A lysine on a helix of the epoxyqueuosine reductase QueH from Dehalococcoides mccartyi is the landmark of this site, with glutamates nearby and a partly aromatic loop just past the helix. The binder is an antibody Fv, numbered sequentially along each chain rather than by an antibody scheme.

Target sequence: MAPKLLLHGCCAHCTAYSFKYWQEQGFAVSVYWYNPNIHPFMEHQSRLEAMRKLSAEMGFELITEPSYHMAEYFKNVSANVDGRCRICFDMRLGQTAAYAAGHGYEYFSSSLFISPHQKHQDAVCSAEALAKETGVRFAYADLRKRYSDSRHITKPLDLYRQQYCGCVYSEYERFGKPNSPA

Starting Fv: VH: EVQLLESGGGLVQPGGSLRLSCAASGFTFSAYEMSWVRQAPGKGLEWVSSISYSGYTIYYADSVKGRFTISRDNSKNTLYLQMNSLRAEDTAVYYCARDRGFWSGYDFDYWGQGTTVTVSS VL: QAVLTQPASLSASPGASASLTCTLRSGINVGTYRIYWYQQKPGSPPQYLLRYKSDSDKQQGSGVPSRFSGSKDASANAGILLISGLQSEDEADYYCMIWYSDAYVFGGGTKLTVL

Modelled complex:
């Protein structure tokens, strides 16, 4: 039996190649959607719908957390907005590792590790700590040089295109400064 | 066959430094976390430090924080421990141990023979 | 208070069973931890024996005889290493270990004597 890997999907555009990579490594891969960091709710739903379209196209199982947990996100990050990225990784990867532990997944990973725009070392540190705590193995590959391969897969599908990392803090950072693009 | 071969131990005065090495063979070194564990003469086992297979996550025992630095060179299949500001209580046999791996392996499932560090004036 | 406490020594007869305990400090629940066990003979490095969290989450080390097994005693807040059918070569020091608070923590070890 192929070993089971639960892949946290941060967005469809990052997930396409990440899923293909782990499938090619011999894993039975399911994608897990838990992204309380995406605001507002309608943006979250637009990105989730893109992921559902990708799931249908690529044939992977998509597991969605029933609750959005937006309020918990803000509770956890509001006292330390400058350090929020590590807290965000701990929430998303922690839920993924916990789901993996409770549902017979020997491994977990994330599409975060293909993104050239994430704090890669912080995400790796978060996942490694969660692996020790939960006993689920962290499957790591640095896929940052393969992001264009993921876009090659998703571009023909005409998926919703996100314009900021996900949270309202990142939206303001990108668009709220004088002379920022509209 | 998994082999772990420590070297670099010796006699050193308090405040001195030593660098331990552990040469690994018989397994894909870059796929495993690695650790140092020490044992003072006639005493039990004490964990010293661990480093993830990627090198991004490092842990130290409180007794060695700020004095010891763990590192690895995956291209040379070698684990290192730089020990500075050595104290008499650092006197021990230092074991290189393989930790959990990407595909397999369990915490400290293989150990080297150890290298002896003696800190004495 | 030590995180893990093991009795310093234990004696048992050949062919009998020995039950080695590893007690967690009050406030740390044994049920949530994987407990690792190691055997060390004089002049040799430790050898991995097994780990135990539950009957569905356990693992026997390579080449370790089935007469070595792990369990837990929840009422005593302890991990248990059971060695049945004791043989003279089982005379050794035995250590338990957990991952706790960003550190590996060993117990003080139990010297098992086979009389």
């Amino acid at each position: 039996m192929a070993p089971k890997l639960l892949l946290h999907g941060c967005c469809a555009h990052c997930t396409a190649y990440s899923f293909k990579y782990w499938q090619e490594q011999g894993f039975a891969v399911s994608v897990y959607w838990y992204n309380p960091n995406i605001h507002p709710f309608m943006e979250h739903q637009s990105r989730l719908e893109a992921m559902r379209k990708l799931s249908a196209e690529m044939g992977f199982e998509l597991i969605t957390e029933p609750s959005y947990h937006m309020a918990e996100y803000f509770k956890n990050v509001s006292a330390n907005v400058d350090g929020r990225c590590r807290i965000c990784f701990d929430m998303r990867l922690g839920q993924t590792a916990a789901y993996a532990a409770g549902h017979g997944y020997e491994y977990f990973s994330s599409s975060l590790f293909i993104s050239p725009h994430q704090k890669h070392q912080d995400a790796v540190c978060s996942a490694e700590a969660l692996a020790k705590e939960t006993g689920v193995r962290f499957a790591y590959a640095d896929l940052r040089k393969r992001y264009s391969d993921s876009r090659h897969i998703t571009k023909p599908l005409d998926l919703y295109r996100q314009q900021y990392c996900g949270c309202v803090y990142s939206e303001y950072e990108r668009f709220g400064k004088p002379n920022s693009p509209a | 066959e998994v082999q772990l071969l420590e070297s670099g131990g010796g006699l050193v005065q308090p405040g001195g430094s030593l660098r331990l090495s552990c040469a690994a063979s018989g397994f894909t070194f870059s796929a495993y976390e690695m650790s140092w564990v020490r044992q003072a003469p006639g005493k039990g086992l004490e964990w010293v430090s661990s480093i993830s297979y990627s090198g991004y996550t490092i842990y130290y025992a409180d007794s060695v924080k700020g004095r010891f630095t763990i590192s690895r060179d995956n291209s040379k299949n070698t684990l290192y421990l730089q020990m500075n500001s050595l104290r008499a209580e650092d006197t021990a046999v230092y074991y290189c141990a393989r930790d959990r791996g990407f595909w397999s392996g369990y915490d400290f499932d293989y150990w080297g023979q150890g290298t002896t560090v003696t800190v004495s004036s | 208070q030590a995180v893990l406490t093991q009795p310093a020594s234990l004696s048992a007869s050949p062919g009998a069973s020995a039950s080695l305990t590893c007690t967690l400090r009050s406030g740390i629940n044994v049920g949530t931890y994987r407990i690792y066990w190691y055997q060390q003979k004089p002049g040799s490095p430790p050898q991995y024996l097994l780990r135990y969290k539950s009957d569905s989450d356990k693992q026997q080390g390579s080449g370790v005889p089935s007469r070595f097994s792990g369990s837990k005693d929840a009422s005593a807040n302890a991990g248990i290493l059971l060695i049945s059918g004791l043989q003279s070569e089982d005379e050794a020091d035995y250590y338990c270990m957990i991952w706790y608070s960003d550190a590996y923590v060993f117990g003080g070890g139990t010297k098992l004597t086979v009389l």

All structures and binding effects here are computed, and none has been checked by experiment. Each trial modifies the parent, meaning the best design so far. The first parent is the starting Fv, which cannot be placed reliably on the target.

## Trial 1: heavy-chain 50 and 102

Heavy-chain S50D with F102L scores as poorly as the parent. The pair adds a carboxylate to CDR-H2 and trades an aromatic ring for a smaller aliphatic group in CDR-H3. Neither design has a dependable pose, so there are no contacts to interpret.

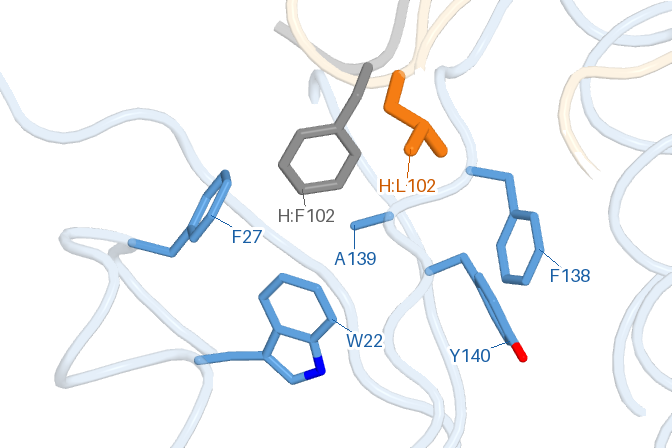
Heavy-chain F102L, with the old side chain gray, the new one orange and target W22, F27, F138, A139 and Y140 blue. Throughout, dashed lines are the polar contacts of just the one model drawn; the text counts only contacts that most of the models share.

## Trial 2: heavy-chain 31 and 53

Heavy-chain A31Y and Y53S leave the prediction just as poor. Adding a ring to CDR-H1 while removing one from CDR-H2 does not settle the Fv on the target, and the parent stays.

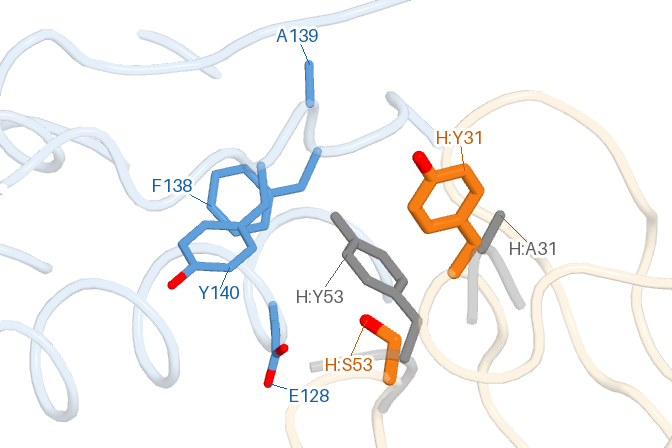
Heavy-chain Y53S and A31Y with target E128, F138, A139 and Y140.

## Trial 3: heavy-chain 50 and 101

Heavy-chain S50D plus G101A makes no computed difference. Alanine generally restricts a backbone more than glycine does, but the placement remains uncertain and neither substitution is kept.

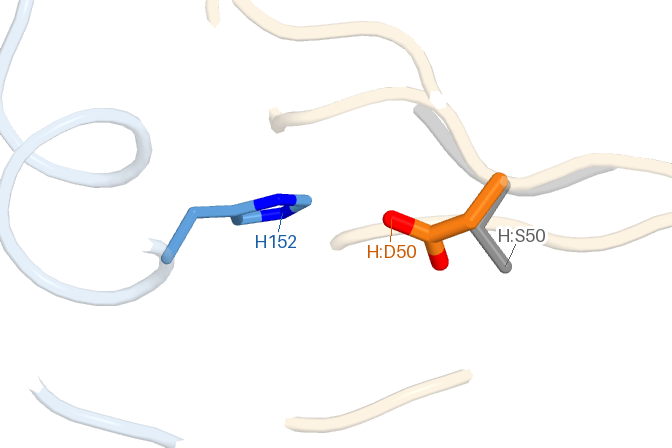
Heavy-chain S50D with target H152, the old binder overlaid on the new pose.

## Trial 4: heavy-chain 31 and 53

Heavy-chain A31K and Y53S score level with the parent. Lysine in CDR-H1 does no more than tyrosine to produce a credible pose, so the starting Fv continues.

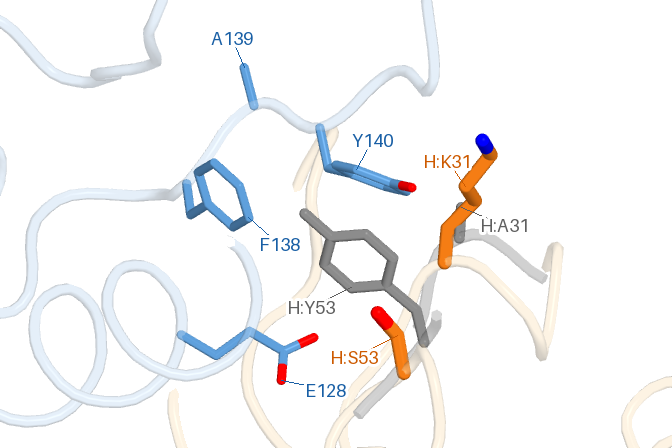
Heavy-chain Y53S and A31K with target E128, F138, A139 and Y140.

## Trial 5: heavy-chain 50, 56 and 102, light-chain 102

Heavy-chain S50D, Y56W and F102L, together with light-chain D102K, are predicted to strengthen binding greatly, and all are carried forward. A defined pose now appears. Heavy-chain D50 forms a salt bridge with the landmark lysine, target K132, while heavy-chain W56 lays its broad indole against target Q121 and V124 on the helix. Heavy-chain L102 only brushes target Y107, R137, F138 and Y140, and light-chain K102 grazes target E133, where the former aspartate might be repelled.

S50D and F102L are insufficient in trial 1, so the tryptophan, the light-chain lysine or both seem to be needed here. Their shares cannot be separated.

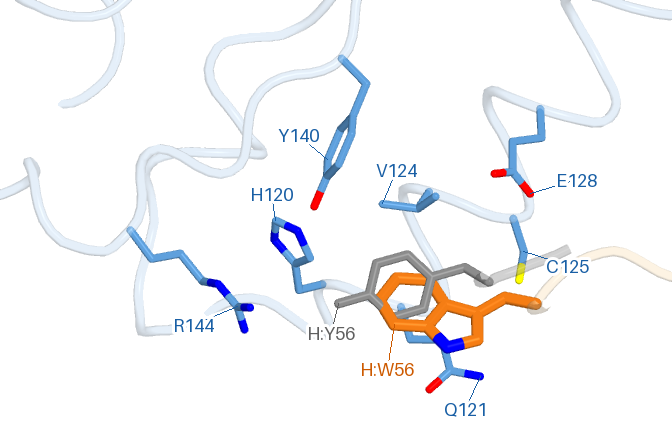
Heavy-chain Y56W with target residues including H120, Q121, V124 and C125.

## Trial 6: heavy-chain 52 and 103

With heavy-chain S52Y and W103Q, the modelled interface deteriorates sharply, and no reliable pose survives. In the parent, heavy-chain S52 hydrogen-bonds to target E128. Heavy-chain W103 rests against target W22, F27 and A139 and makes a backbone hydrogen bond to target Y107. Tyrosine may be too bulky for the serine's place, and glutamine probably cannot cover that hydrophobic patch. Either could explain the loss, and both are discarded.

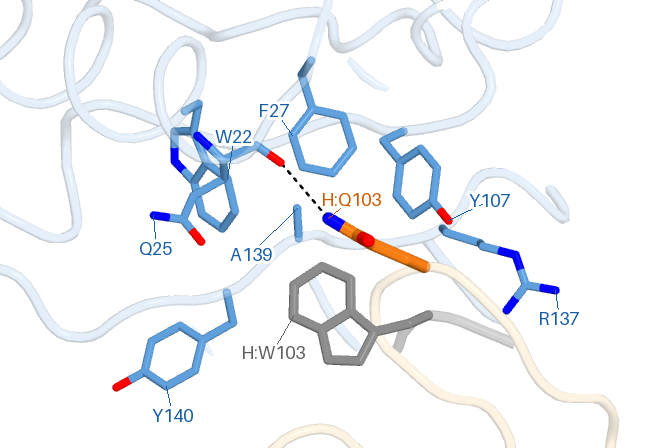
Heavy-chain W103Q with target residues including W22, F27, Y107 and A139.

## Trial 7: heavy-chain 50 and 53

Heavy-chain D50E with Y53K is computed to be strongly unfavorable, so the parent stands. The pose becomes uncertain, and with it go the salt bridge from heavy-chain D50 to target K132 and the packing of heavy-chain Y53 on target E128. Glutamate keeps the charge, but its extra methylene may misplace the carboxylate. The new lysine could equally be responsible, however attractive it looks near an acid.

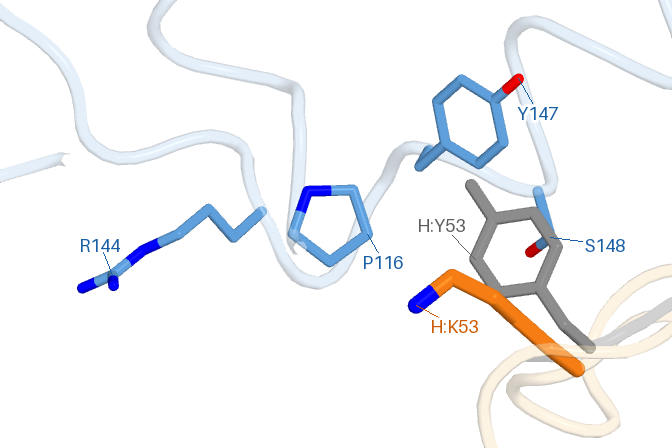
Heavy-chain Y53K with target P116, R144, Y147 and S148, the old binder overlaid on the new pose.

## Trial 8: heavy-chain 31 and 53

Heavy-chain A31H plus Y53S outperforms the parent in silico and replaces it. Neither alanine nor histidine at 31 holds a steady target contact, and serine at 53 only skims target E128, where tyrosine packs. Less bulk may let CDR-H2 settle around that glutamate, though the contacts do not establish a cause. Y53S brings no rescue in trials 2 and 4, so any benefit from it probably depends on the surrounding sequence.

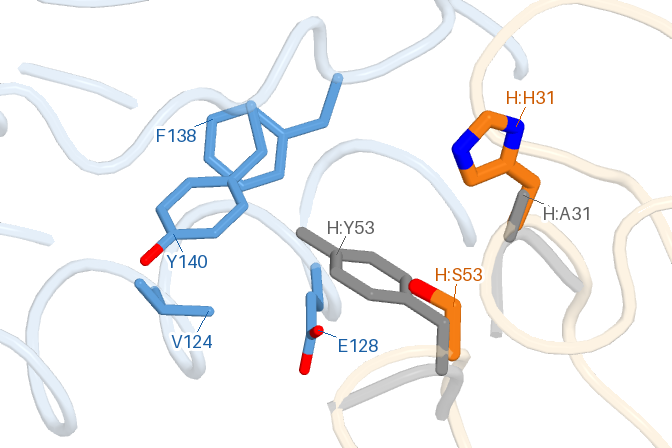
Heavy-chain Y53S and A31H with target V124, E128, F138 and Y140.

## Trial 9: heavy-chain 31, 102 and 106

Heavy-chain H31K, L102Y and Y106D score below the parent and are dropped. Locally the new tyrosine looks useful, replacing leucine's glancing contacts with a hydrogen bond to target E128 and packing on target F138 and Y140. Heavy-chain 31 stays unengaged, and 106 still only grazes target R137.

Elsewhere, heavy-chain W56 gains contact with target C125, but heavy-chain T57 and W103 lose their packing on target E128 and Y107, respectively. The new contacts may come at the expense of established ones.

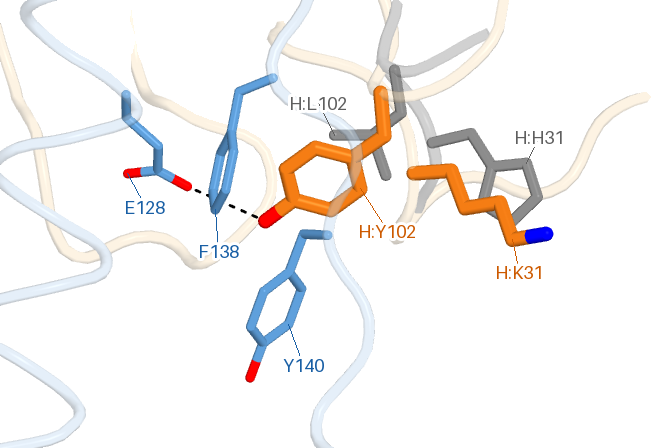
Heavy-chain L102Y and H31K with target E128, F138 and Y140.

## Trial 10: heavy-chain 31 and 106

Heavy-chain H31K with Y106D is predicted to weaken binding, and the parent is retained. The lysine finds no steady partner, while the aspartate loses tyrosine's faint contact with target R137 instead of forming a salt bridge. This pair is unfavorable without L102Y, so the previous result cannot simply be blamed on that tyrosine.

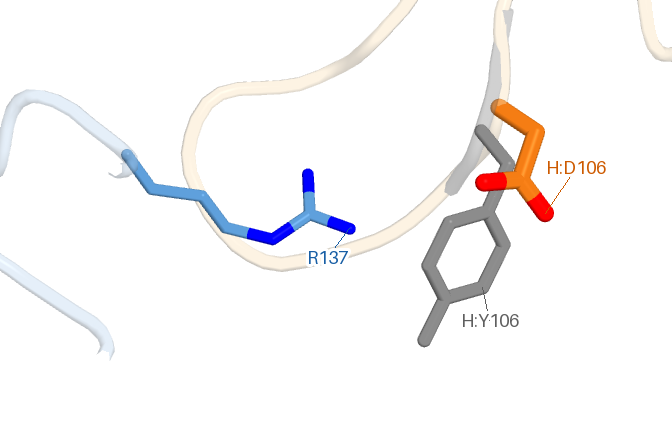
Heavy-chain Y106D with target R137.

## Trial 11: heavy-chain 54

With heavy-chain S54T, the modelled interface improves slightly, giving a new parent. Threonine preserves the hydrogen bond to target E128 and adds packing against target Y140. Since this substitution comes alone, the gain belongs to it, most likely because the added methyl reaches the ring while the hydroxyl keeps its partner.

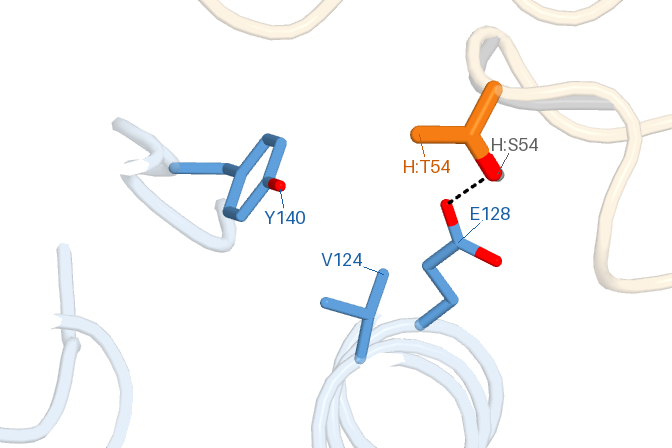
Heavy-chain S54T with target V124, E128 and Y140.

## Trial 12: light-chain 32

Light-chain T32K underperforms in silico and is not kept. Neither residue at this CDR-L1 position engages the target steadily. Light-chain R34 and W99 actually gain packing on target G135 and E133, respectively, so the contacts do not explain the decline.

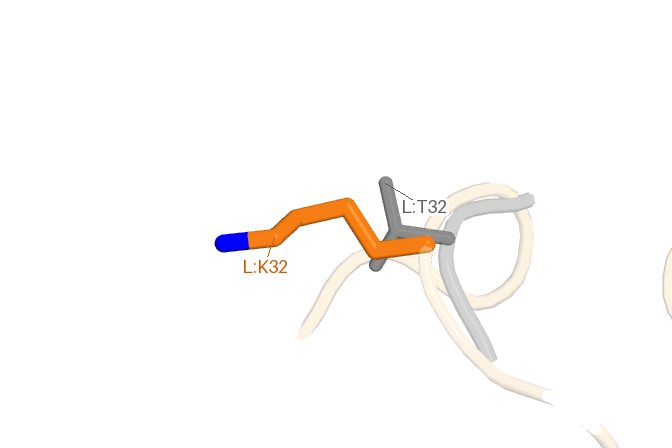
Light-chain T32K, with no target residue close enough to draw.

## Trial 13: heavy-chain 31, light-chain 57

Heavy-chain H31D with light-chain D57N scores slightly above the parent, and both are adopted. Neither position has a lasting target contact before or after. However, heavy-chain R100 leaves the like-charged target K132, packs against target G135 and hydrogen-bonds to its backbone, although it now lies near the equally positive target R137. This indirect rearrangement may account for the small gain, but neither substitution can claim it alone.

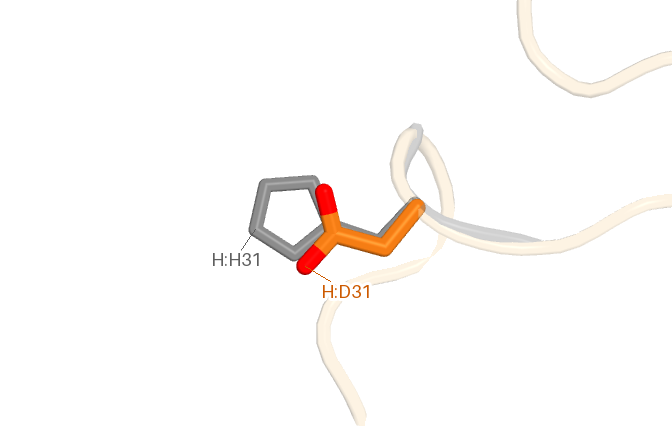
Heavy-chain H31D, with no target residue near enough to show.

## Trial 14: heavy-chain 102 and 106, light-chain 32

Heavy-chain L102I and Y106E with light-chain T32K are computed to be slightly unfavorable, leaving the parent in place. Isoleucine keeps leucine's light touch on target Y107, R137 and F138 and also brushes A139. Glutamate, like tyrosine, hardly reaches target R137, and the lysine remains unengaged. Heavy-chain R100 loses its hydrogen bond to the backbone of target A131, which may contribute.

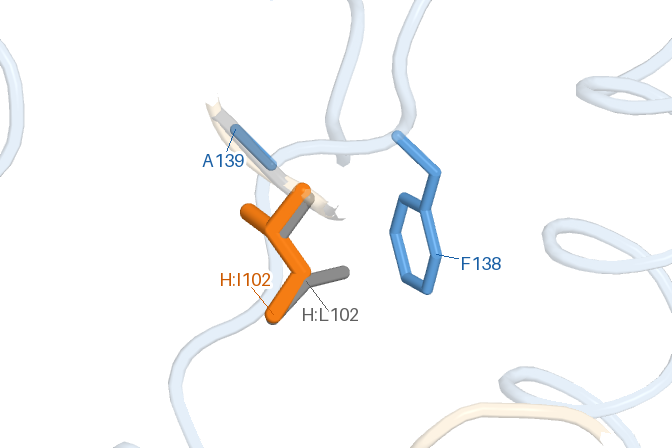
Heavy-chain L102I with target F138 and A139.

## Trial 15: heavy-chain 31, 54 and 106

Heavy-chain D31K, T54S and Y106E are predicted to weaken binding and are set aside. Serine still hydrogen-bonds to target E128 but gives up the packing on target Y140. Heavy-chain 31 remains without a partner, and 106 stays marginal at target R137. Heavy-chain R100 gains packing on that arginine but loses its bond to the target A131 backbone, and heavy-chain D99 loses its salt bridge to target K132. These losses are plausible costs, though none is isolated.

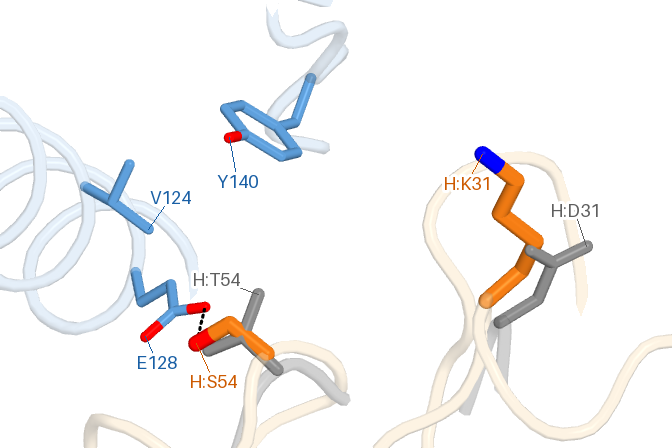
Heavy-chain T54S and D31K with target V124, E128 and Y140.

## Trial 16: heavy-chain 54 and 106, light-chain 32

Heavy-chain T54S and Y106E with light-chain T32K score about the same as the parent, which stays. Serine again keeps target E128 and loses Y140, glutamate grazes target R137, and lysine has no steady contact. The heavy-chain D99 salt bridge and the heavy-chain R100 bond to target A131 also disappear again, so those losses alone cannot explain trial 15.

That casts suspicion on heavy-chain D31K. Still, light-chain T32K is unfavorable alone and tolerated here, so the effects do not appear to add simply.

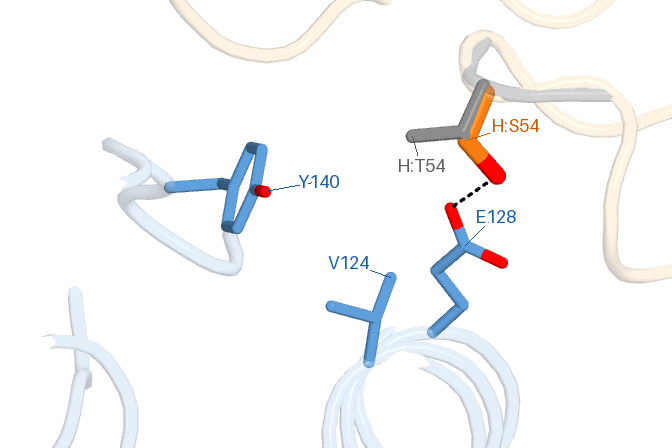
Heavy-chain T54S with target V124, E128 and Y140.

## The resulting design

The best design comes from trial 13 and scores far above the start, with a confidently modelled interface. It carries heavy-chain A31D, S50D, Y53S, S54T, Y56W and F102L, plus light-chain D57N and D102K.

Final Fv: VH: EVQLLESGGGLVQPGGSLRLSCAASGFTFSDYEMSWVRQAPGKGLEWVSDISSTGWTIYYADSVKGRFTISRDNSKNTLYLQMNSLRAEDTAVYYCARDRGLWSGYDFDYWGQGTTVTVSS VL: QAVLTQPASLSASPGASASLTCTLRSGINVGTYRIYWYQQKPGSPPQYLLRYKSDSNKQQGSGVPSRFSGSKDASANAGILLISGLQSEDEADYYCMIWYSKAYVFGGGTKLTVL

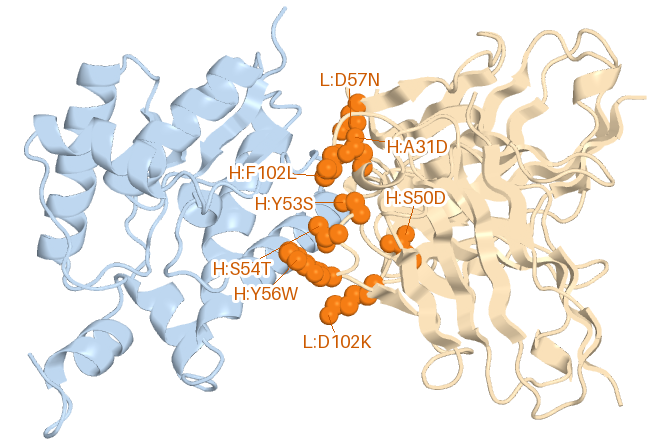
The final complex, with the target pale blue, the binder pale orange and side chains that differ from the start as orange spheres.

## What this target wants

On the helix, the predictions favor carboxylates around target K132, supplied by heavy-chain E33, D50 and D99. Heavy-chain Y59 and light-chain W99 pack against that lysine, and light-chain Y104 hydrogen-bonds to it. Target E128 suits small hydroxyl side chains at heavy-chain 52, 54 and 57, with threonine slightly preferred at 54, where it also meets target Y140.

Large aromatics cover the flanks: heavy-chain W56 on target H120, Q121 and V124, and heavy-chain W103 on target W22, Y107 and A139. Heavy-chain G101, S104 and G105 make backbone hydrogen bonds with target R137, while heavy-chain R100 and light-chain R34 bond to the target backbone where the helix ends.

The predictions disfavor the heavy-chain pairs S52Y with W103Q and D50E with Y53K most strongly. They also argue against light-chain T32K alone and, less certainly, lysine at heavy-chain 31. An acid at heavy-chain 106 never forms a salt bridge with target R137, so a nearby opposite charge is not enough reason to put one there.